An isoleucine in a loop of this bacterial HIT domain-containing protein stood out at the binding site, with tyrosines from the starting 64-residue minibinder gathered around it. All structures here were modeled, so every effect on binding is a prediction, not a measurement.

Target sequence: MKEDCIFCKIAAGEIPSKTIYEDEEFRVILDISPAVKGHALIIPKDHYANLFELPEALAVKVMILARKLAAHMKEVLQCDGFNLVQNNGKAAGQTVFHFHMHLIPRFENDGNQDRLCWNQLEVSPEEMEEICSKLKLKEE

Starting binder: SERFRYKIEYYAYEMEKQFKEKIKSLSPEEAEKEEEKLERLIRILFIGFGEPFDEDFLEEVLNQ

This is the structural model for those sequences.
Amino acid sequence: MKEDCIFCKIAAGEIPSKTIYEDEEFRVILDISPAVKGHALIIPKDHYANLFELPEALAVKVMILARKLAAHMKEVLQCDGFNLVQNNGKAAGQTVFHFHMHLIPRFENDGNQDRLCWNQLEVSPEEMEEICSKLKLKEE
Amino acid sequence: SERFRYKIEYYAYEMEKQFKEKIKSLSPEEAEKEEEKLERLIRILFIGFGEPFDEDFLEEVLNQ
Repeated sequence: MKEDCIFCKIAAGEIPSKTIYEDEEFRVILDISPAVKGHALIIPKDHYANLFELPEALAVKVMILARKLAAHMKEVLQCDGFNLVQNNGKAAGQTVFHFHMHLIPRFENDGNQDRLCWNQLEVSPEEMEEICSKLKLKEE
Repeated sequence: SERFRYKIEYYAYEMEKQFKEKIKSLSPEEAEKEEEKLERLIRILFIGFGEPFDEDFLEEVLNQ
């Protein structure tokens, strides 16, 4: 538990929340400034600042939980689509430095059609090849 | 900037509501300690969401 972290305290129950799921490792709450009704956050109870600090075992478990919750929310809310969003670092829009995954049910007319829409960059064939070569990950 | 002000206010008043229920069964000394915890948590909300601390808001919540 990090003493100054609001998500640590929310996940532990020290700060009250609208909780839709809880186990020993995670708490799932409604976002109180939601993008749509049902916008939720999966929050681990232990403190990890971002994806790179998250243990591999929890990375697996959070994806399994997200899938289960999204299926449940799709059934209950009858949404038309779904976004899973996890931001890492200030440049990517992270503002609370405790790992959390957004579960965002989407509706065709929810007023958010241009969310998650980035400006597209033009990249030459040579730049594309160079970037591809640099980013190749070798398995061991 | 007041980007996260609504979230701070939401959580602060939810904590105050729980505080009021909790102190109904506490001694005056125990209730004072709970109020100090509430004040500390409200200050943490401002720090955690990165907003400037608002003393007038804290007083408003504690005087509910």

That isoleucine was target Ile32, covered by Tyr6, Tyr10 and Tyr11 of the binder's first helix. Along this helix, Lys7 formed a salt bridge with target Asp31, Tyr11 also reached target Ile10 and Ile15, and Met15 and Gln18 lay against target Pro16. The second helix set Leu41 and Ile44 against target Lys9, and Phe49 against target Ile6 and Val96. Each variant was made from, and compared with, the best binder so far, which I call the working design.

F4Y+Y11W+L45M ranked far lower than the start. Binder Phe4 had touched target Thr95 from a loop, Tyr11 had sat among the target's isoleucines, and Leu45 in the second helix had grazed target Ile6 and Ile15. The variant could not be placed reliably, leaving its contacts unknown. Tryptophan may have fitted the Tyr11 site poorly, but no mutation was isolated.

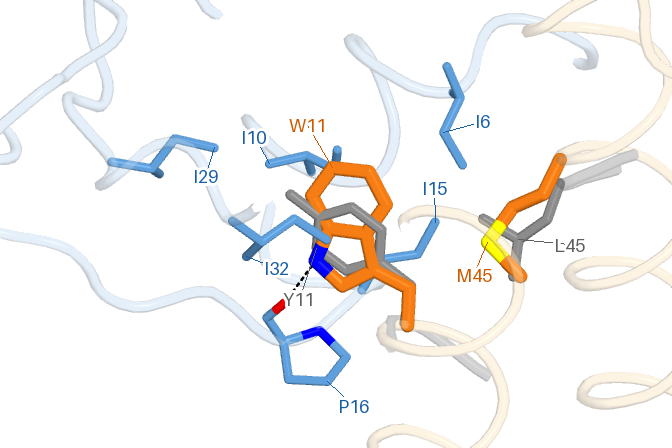
Y11W and L45M near target Ile6, Ile10, Ile15 and Ile32, with old side chains gray, new ones orange and target residues blue. Throughout, dashed lines are the polar contacts of just the one model drawn; the text counts only contacts that most of the models share.

Y11R+L45Y underperformed badly in silico and also gave no dependable binding geometry. Arginine would bring a charge to the hydrophobic surface Tyr11 had covered, while tyrosine at position 45 would need more room beside target Ile6 and Ile15. Either could have been costly.

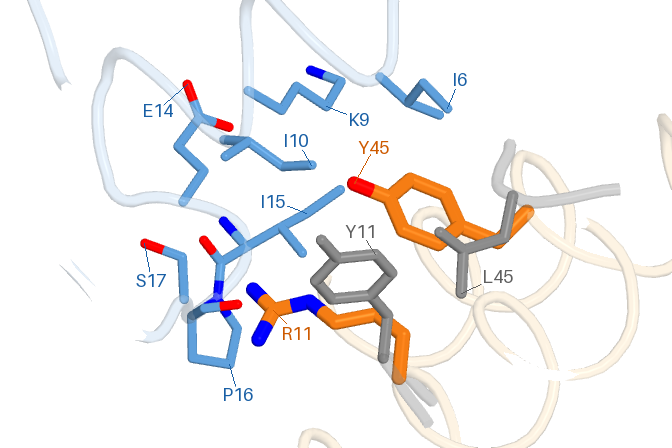
Y11R and L45Y overlaid on the earlier pose, near target Ile6, Ile10 and Ile15.

K7R+F49Y ranked higher and became the working design. Binder Arg7 kept the salt bridge to target Asp31 and the packing on Ile32, though lysine's contact with target Ser33 was absent in this comparison. Binder Tyr49 covered target Ile6 and Val96 as phenylalanine had. Arginine offers more hydrogen-bonding options and tyrosine adds a polar tip, but the contacts did not reveal which mattered.

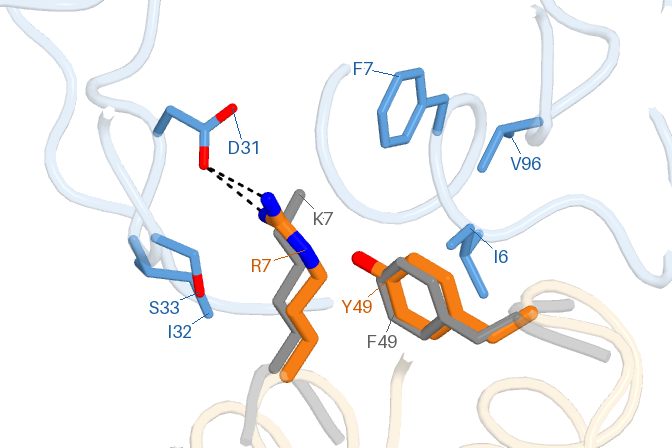
K7R and F49Y with target Ile6, Asp31, Ile32, Ser33 and Val96.

Q18V+K37R+L45V outperformed the working design in silico, and all three mutations were carried forward. Binder Val18 stayed on target Pro16, offering a nonpolar surface to its ring. In the second helix, Arg37 formed a salt bridge with target Glu14 where lysine had lacked a steady partner, and Val45 settled against target Ile6, which leucine had only brushed.

Nearby, binder Ile44 picked up packing on target Lys9, while binder Arg40 lost both a salt bridge with target Glu3 and a like-charge encounter with Lys9. The helix may have seated better as a whole, although the credit could not be divided among the mutations.

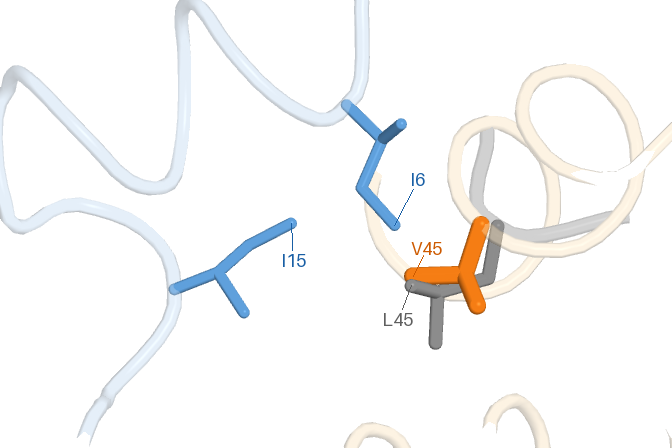
L45V beside target Ile6 and Ile15.

P28G+I47K ranked about the same and was not kept. Both sites lay in the second helix, where position 28 had no lasting target contact before or after. Lys47 turned a glancing contact with target Asp4 into packing and a salt bridge, and the binder's own Glu14 came against target Pro16. An exposed ion pair competes with water, which may explain the lack of gain.

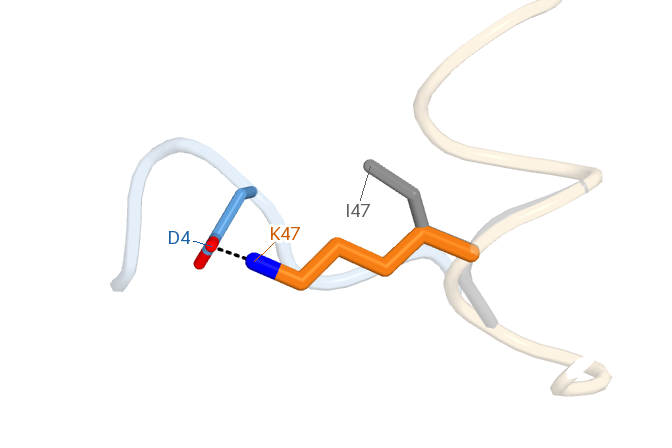
I47K beside target Asp4.

M15L+E35R was computed to be roughly neutral, so the working design stood. Binder Leu15 covered target Ile15 and Pro16 just as methionine had, suggesting that either hydrophobic side chain suited this patch. The charge reversal at position 35, in the second helix, involved no steady target contact.

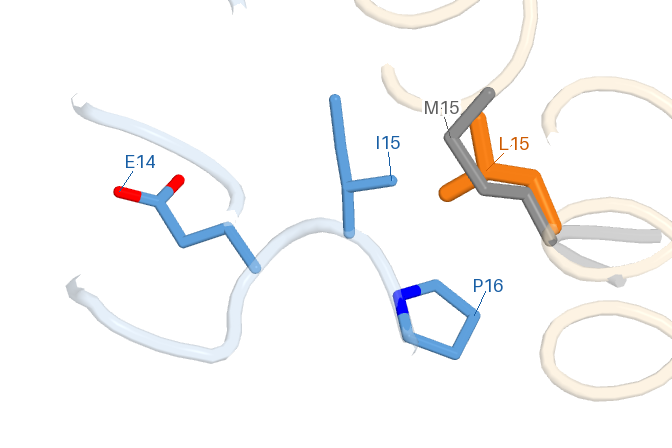
M15L with target Glu14, Ile15 and Pro16.

Pairing M15L+I47K left the ranking essentially unchanged. Binder Leu15 preserved the packing on target Ile15 and Pro16, Lys47 again bridged to target Asp4, and binder Glu14 met target Pro16. With P28G absent, it seemed unlikely that the glycine had been hiding a benefit from Lys47.

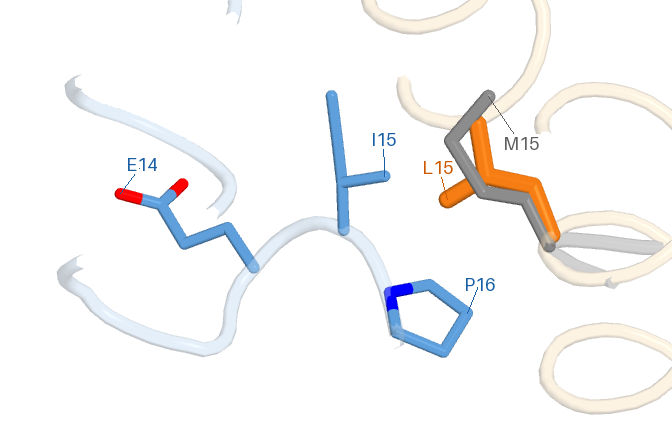
M15L next to target Glu14, Ile15 and Pro16.

K20E+I42V was computed to be strongly unfavorable. Neither position 20 in the first helix nor 42 in the second held a steady target contact in either form. Elsewhere, binder Phe4 left target Thr95, Arg7 lost target Asp31 and Ser33, and binder Glu14 gained target Pro16. These shifts did not clearly explain the drop. Altered charge or poorer packing within the binder may have acted indirectly.

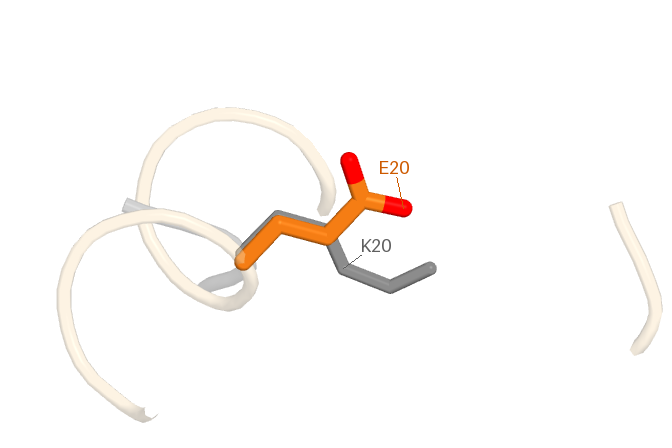
K20E, with no target residue close enough to be drawn.

F19L+K20E+G48A ranked far lower. The first-helix positions 19 and 20 stayed off the interface. Gly48 in the second helix had skimmed target Ile6, Thr95 and Val96, whereas alanine pressed on Ile6 alone. Binder Phe4 and Arg7 lost target Thr95 and Ser33, respectively. K20E had now appeared in two large losses, but the added methyl group or the missing Phe19 ring could also have contributed.

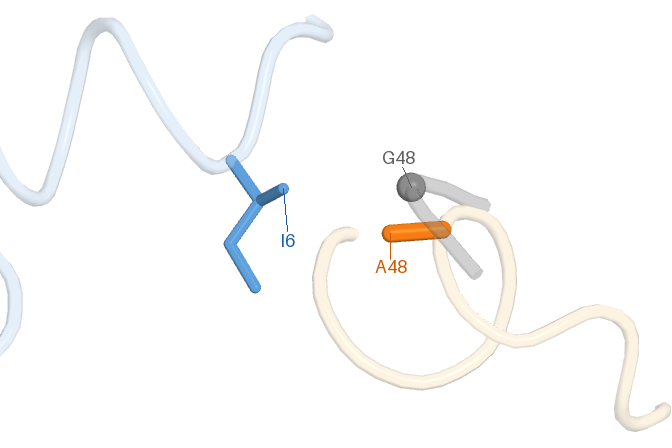
G48A beside target Ile6.

With E2A+M15L+I47K, the binder performed on a par with the working design in silico, and nothing was adopted. Position 2, in the N-terminal loop, had no steady target partner either way. Binder Leu15 again stood in for methionine on target Ile15 and Pro16, and the Lys47 salt bridge to target Asp4 again came without a net gain.

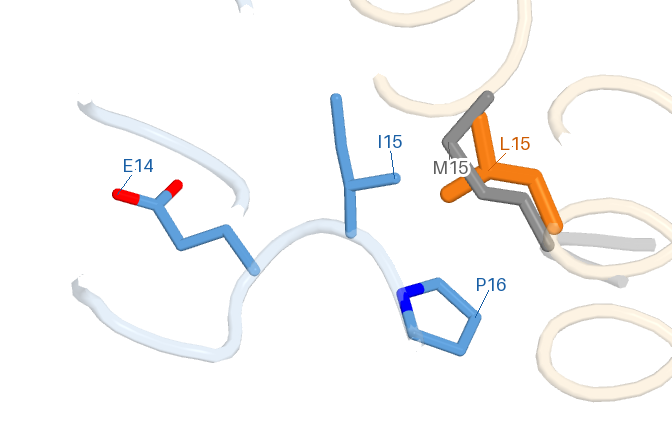
M15L alongside target Glu14, Ile15 and Pro16.

Y11S+I47F underperformed by a wide margin in silico, and no trustworthy complex emerged. Serine is too small to span target Ile10, Ile15 and Ile32 as binder Tyr11 had, while Phe47 would put a bulky nonpolar ring near target Asp4. Together with the tryptophan and arginine variants, this suggested that tyrosine's particular shape mattered, though it was never changed alone.

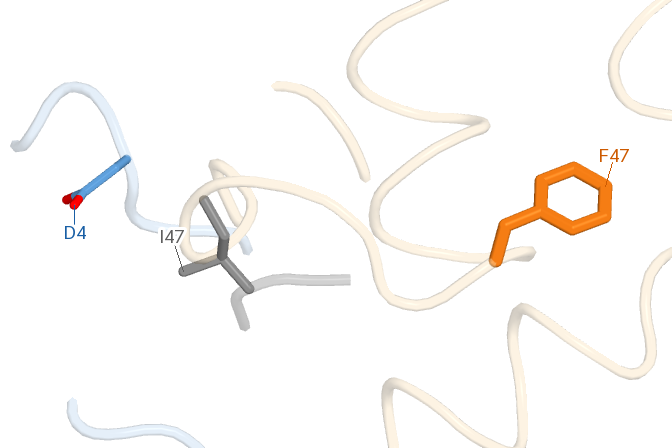
I47F overlaid on the earlier pose, beside target Asp4.

F4N+R7K+G48A ranked lower. Binder Asn4 gave up target Thr95, and Lys7 kept target Ile32 but lost Ser33 and the Asp31 salt bridge. Ala48 again pressed on target Ile6, while binder Ile44 lost target Lys9 and Tyr49 lost target Val96. Lysine had made that salt bridge in the starting design, so a shift of the whole binder, perhaps around the new methyl group, was plausible.

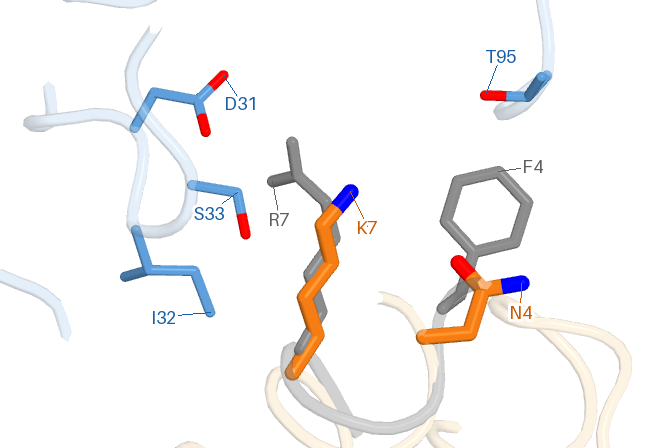
R7K and F4N with target Asp31, Ile32, Ser33 and Thr95.

E9Y+I44A+I47A was computed to be highly unfavorable. Binder position 9, in the first helix, remained without a steady target contact. Ile44 had spanned target Asp4, Ile6 and Lys9, but alanine reached only Lys9, and Ala47 lost the light touch on Asp4. The salt bridge from binder Arg37 to target Glu14 also disappeared. Trimming the second helix probably removed useful packing surface.

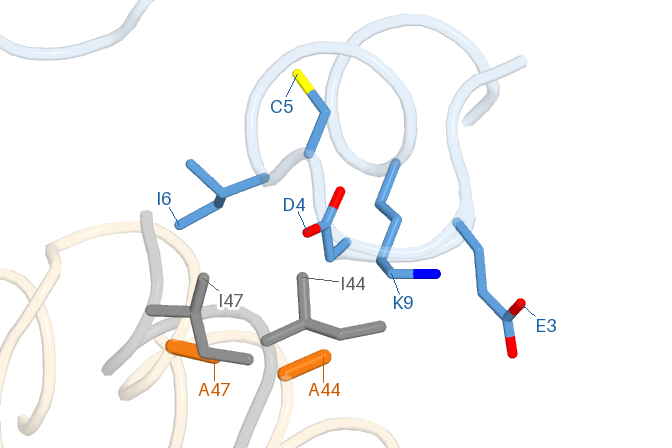
I44A and I47A near target Asp4, Ile6 and Lys9.

Y10F+L41F+I44L ranked far below the working design and left the binder's placement uncertain. Previously, binder Tyr10 had rested on target Ile32, Leu41 on target Lys9, and Ile44 on target Asp4, Ile6 and Lys9. All the replacements were hydrophobic, so side-chain shape or the lost hydroxyl apparently mattered too.

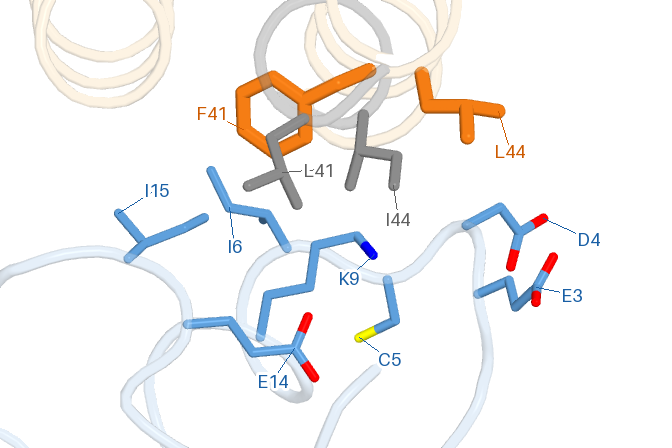
I44L and L41F near target Asp4, Ile6, Lys9 and Glu14.

For E14R+G48D, the computed effect was very unfavorable, with no reliable docking. Binder Glu14, in the first helix, had only grazed target Pro16. Aspartate in place of binder Gly48 would add bulk beside target Ile6 and negative charge near target Asp4. That looked the likelier problem, although the charge reversal could not be excluded.

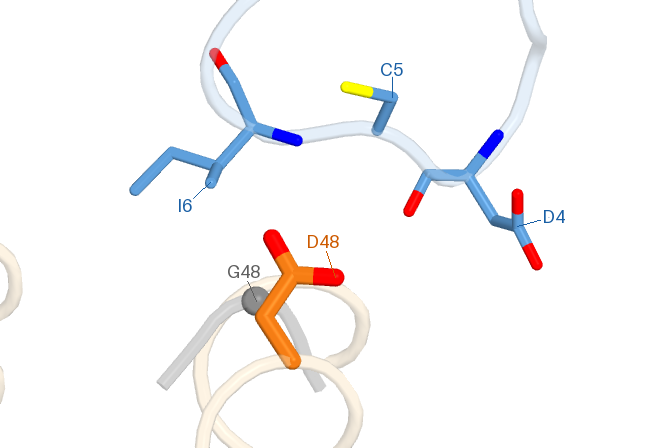
G48D overlaid on the earlier pose, with target Asp4, Cys5 and Ile6.

L41Y+V45T underperformed heavily in silico. Binder Tyr41 kept leucine's contact with target Lys9 and added packing and a hydrogen bond to target Glu14, while Thr45 stayed on target Ile6. The contacts alone therefore did not explain the loss. Threonine resembles valine in shape, but burying its hydroxyl against an isoleucine may have cost more than the new hydrogen bond returned, or the larger ring may have fitted poorly.

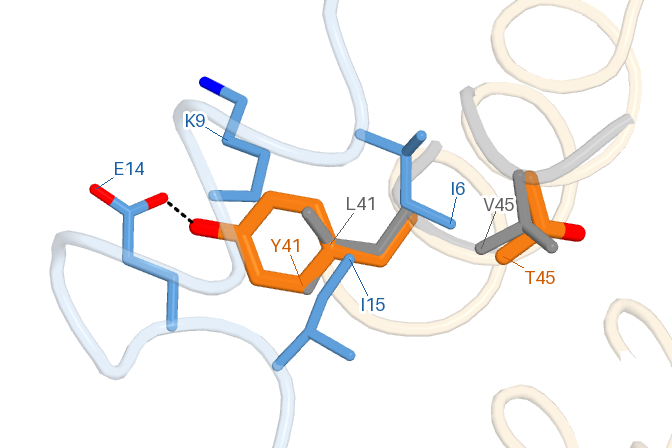
L41Y and V45T with target Ile6, Lys9, Glu14 and Ile15.

F4N+M15L ranked about level with the working design, which stayed in place. Binder Leu15 held target Ile15 and Pro16, Asn4 let go of target Thr95, and Arg7 lost target Asp31 and Ser33. These contacts thus appeared dispensable here, which pointed toward R7K or G48A as the source of the earlier F4N+R7K+G48A loss.

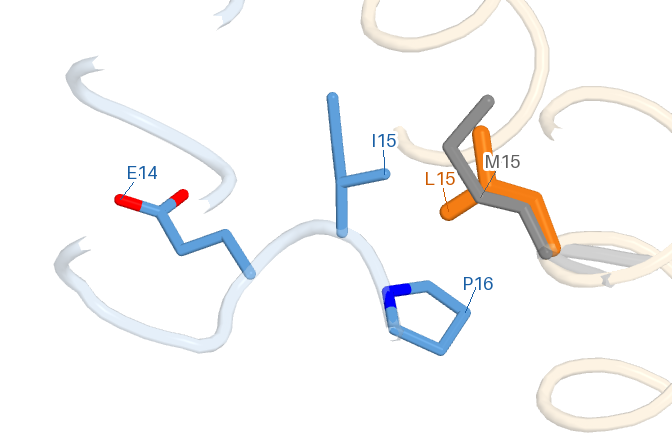
M15L shown with target Glu14, Ile15 and Pro16.

Y6W+V18F+I44M ranked much lower. Each new side chain kept its predecessor's partners: Trp6 on target Ile32, Phe18 on target Pro16, and Met44 on target Asp4, Ile6 and Lys9. The contacts offered no explanation, though larger rings or a more flexible methionine may have met the same surface less snugly.

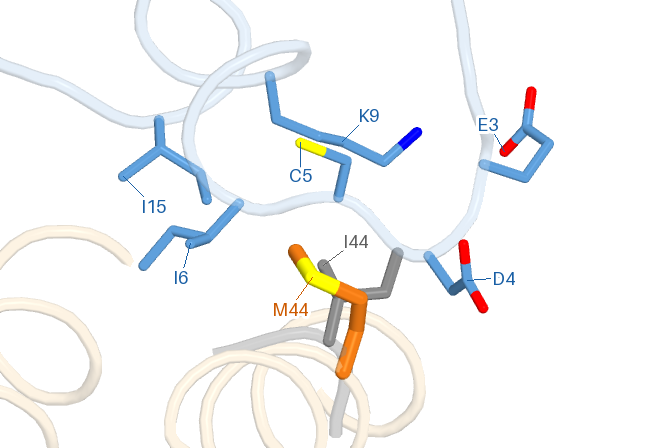
I44M near target Asp4, Ile6 and Lys9.

Y6E+E14L+L41Q was computed to be strongly unfavorable and yielded no convincing complex. Glutamate replaced the binder ring that had covered target Ile32, glutamine replaced the leucine against target Lys9, and Leu14 altered a marginal contact with target Pro16. Making those packing positions more polar was a plausible cause.

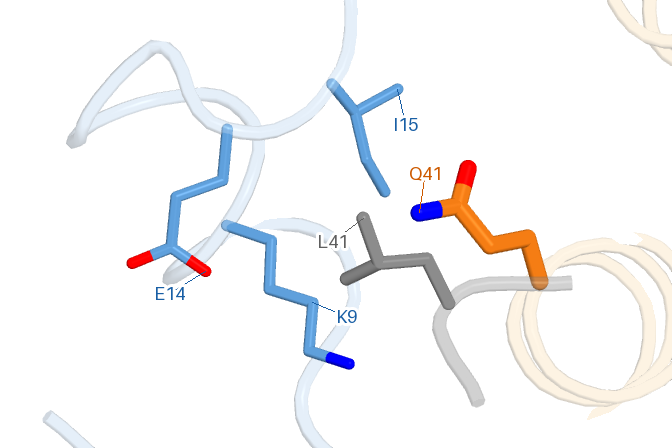
L41Q with target Lys9, Glu14 and Ile15.

The best design overall was K7R+Q18V+K37R+L45V+F49Y, which ranked far higher than the start and had a confidently predicted interface.

Final binder: SERFRYRIEYYAYEMEKVFKEKIKSLSPEEAEKEEERLERLIRIVFIGYGEPFDEDFLEEVLNQ

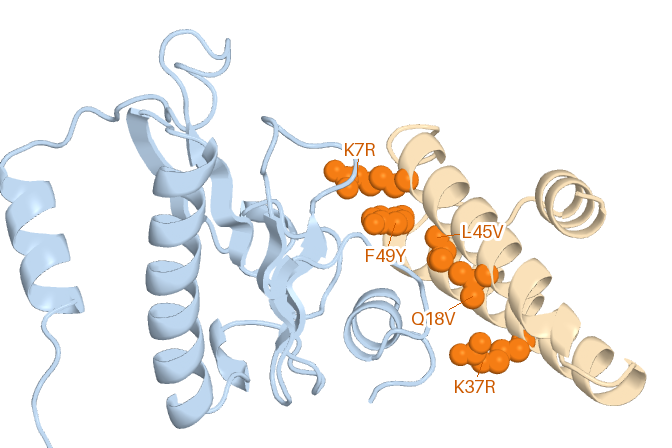
The whole final complex, with the target pale blue, the binder pale orange and side chains that differ from the start as orange spheres.

Against this target, the predictions favored closely fitted nonpolar packing with charged residues at its edges. On the binder's first helix, that meant Tyr6 and Tyr10 on target Ile32, Tyr11 across target Ile10, Ile15 and Ile32, and methionine or leucine at position 15 joining Val18 over target Pro16. On the second, it meant Leu41 and Ile44 along target Lys9, a compact Val45 on target Ile6, glycine at 48, and an aromatic ring at 49 reaching target Val96. Arg7 and Arg37, facing target Asp31 and Glu14, both arrived in improved variants, although the Asp31 bridge could be lost without a clear penalty and an added bridge to target Asp4 brought no gain.

Because mutations always came in groups, the rules for individual positions remained inferences. The predictions went against replacing binder Tyr11, reshaping Ile44, putting aromatic or polar side chains at 41 and 45, and giving position 48 a side chain. They also favored leaving binder Lys20 and Ile42 alone, even though neither steadily touched the target.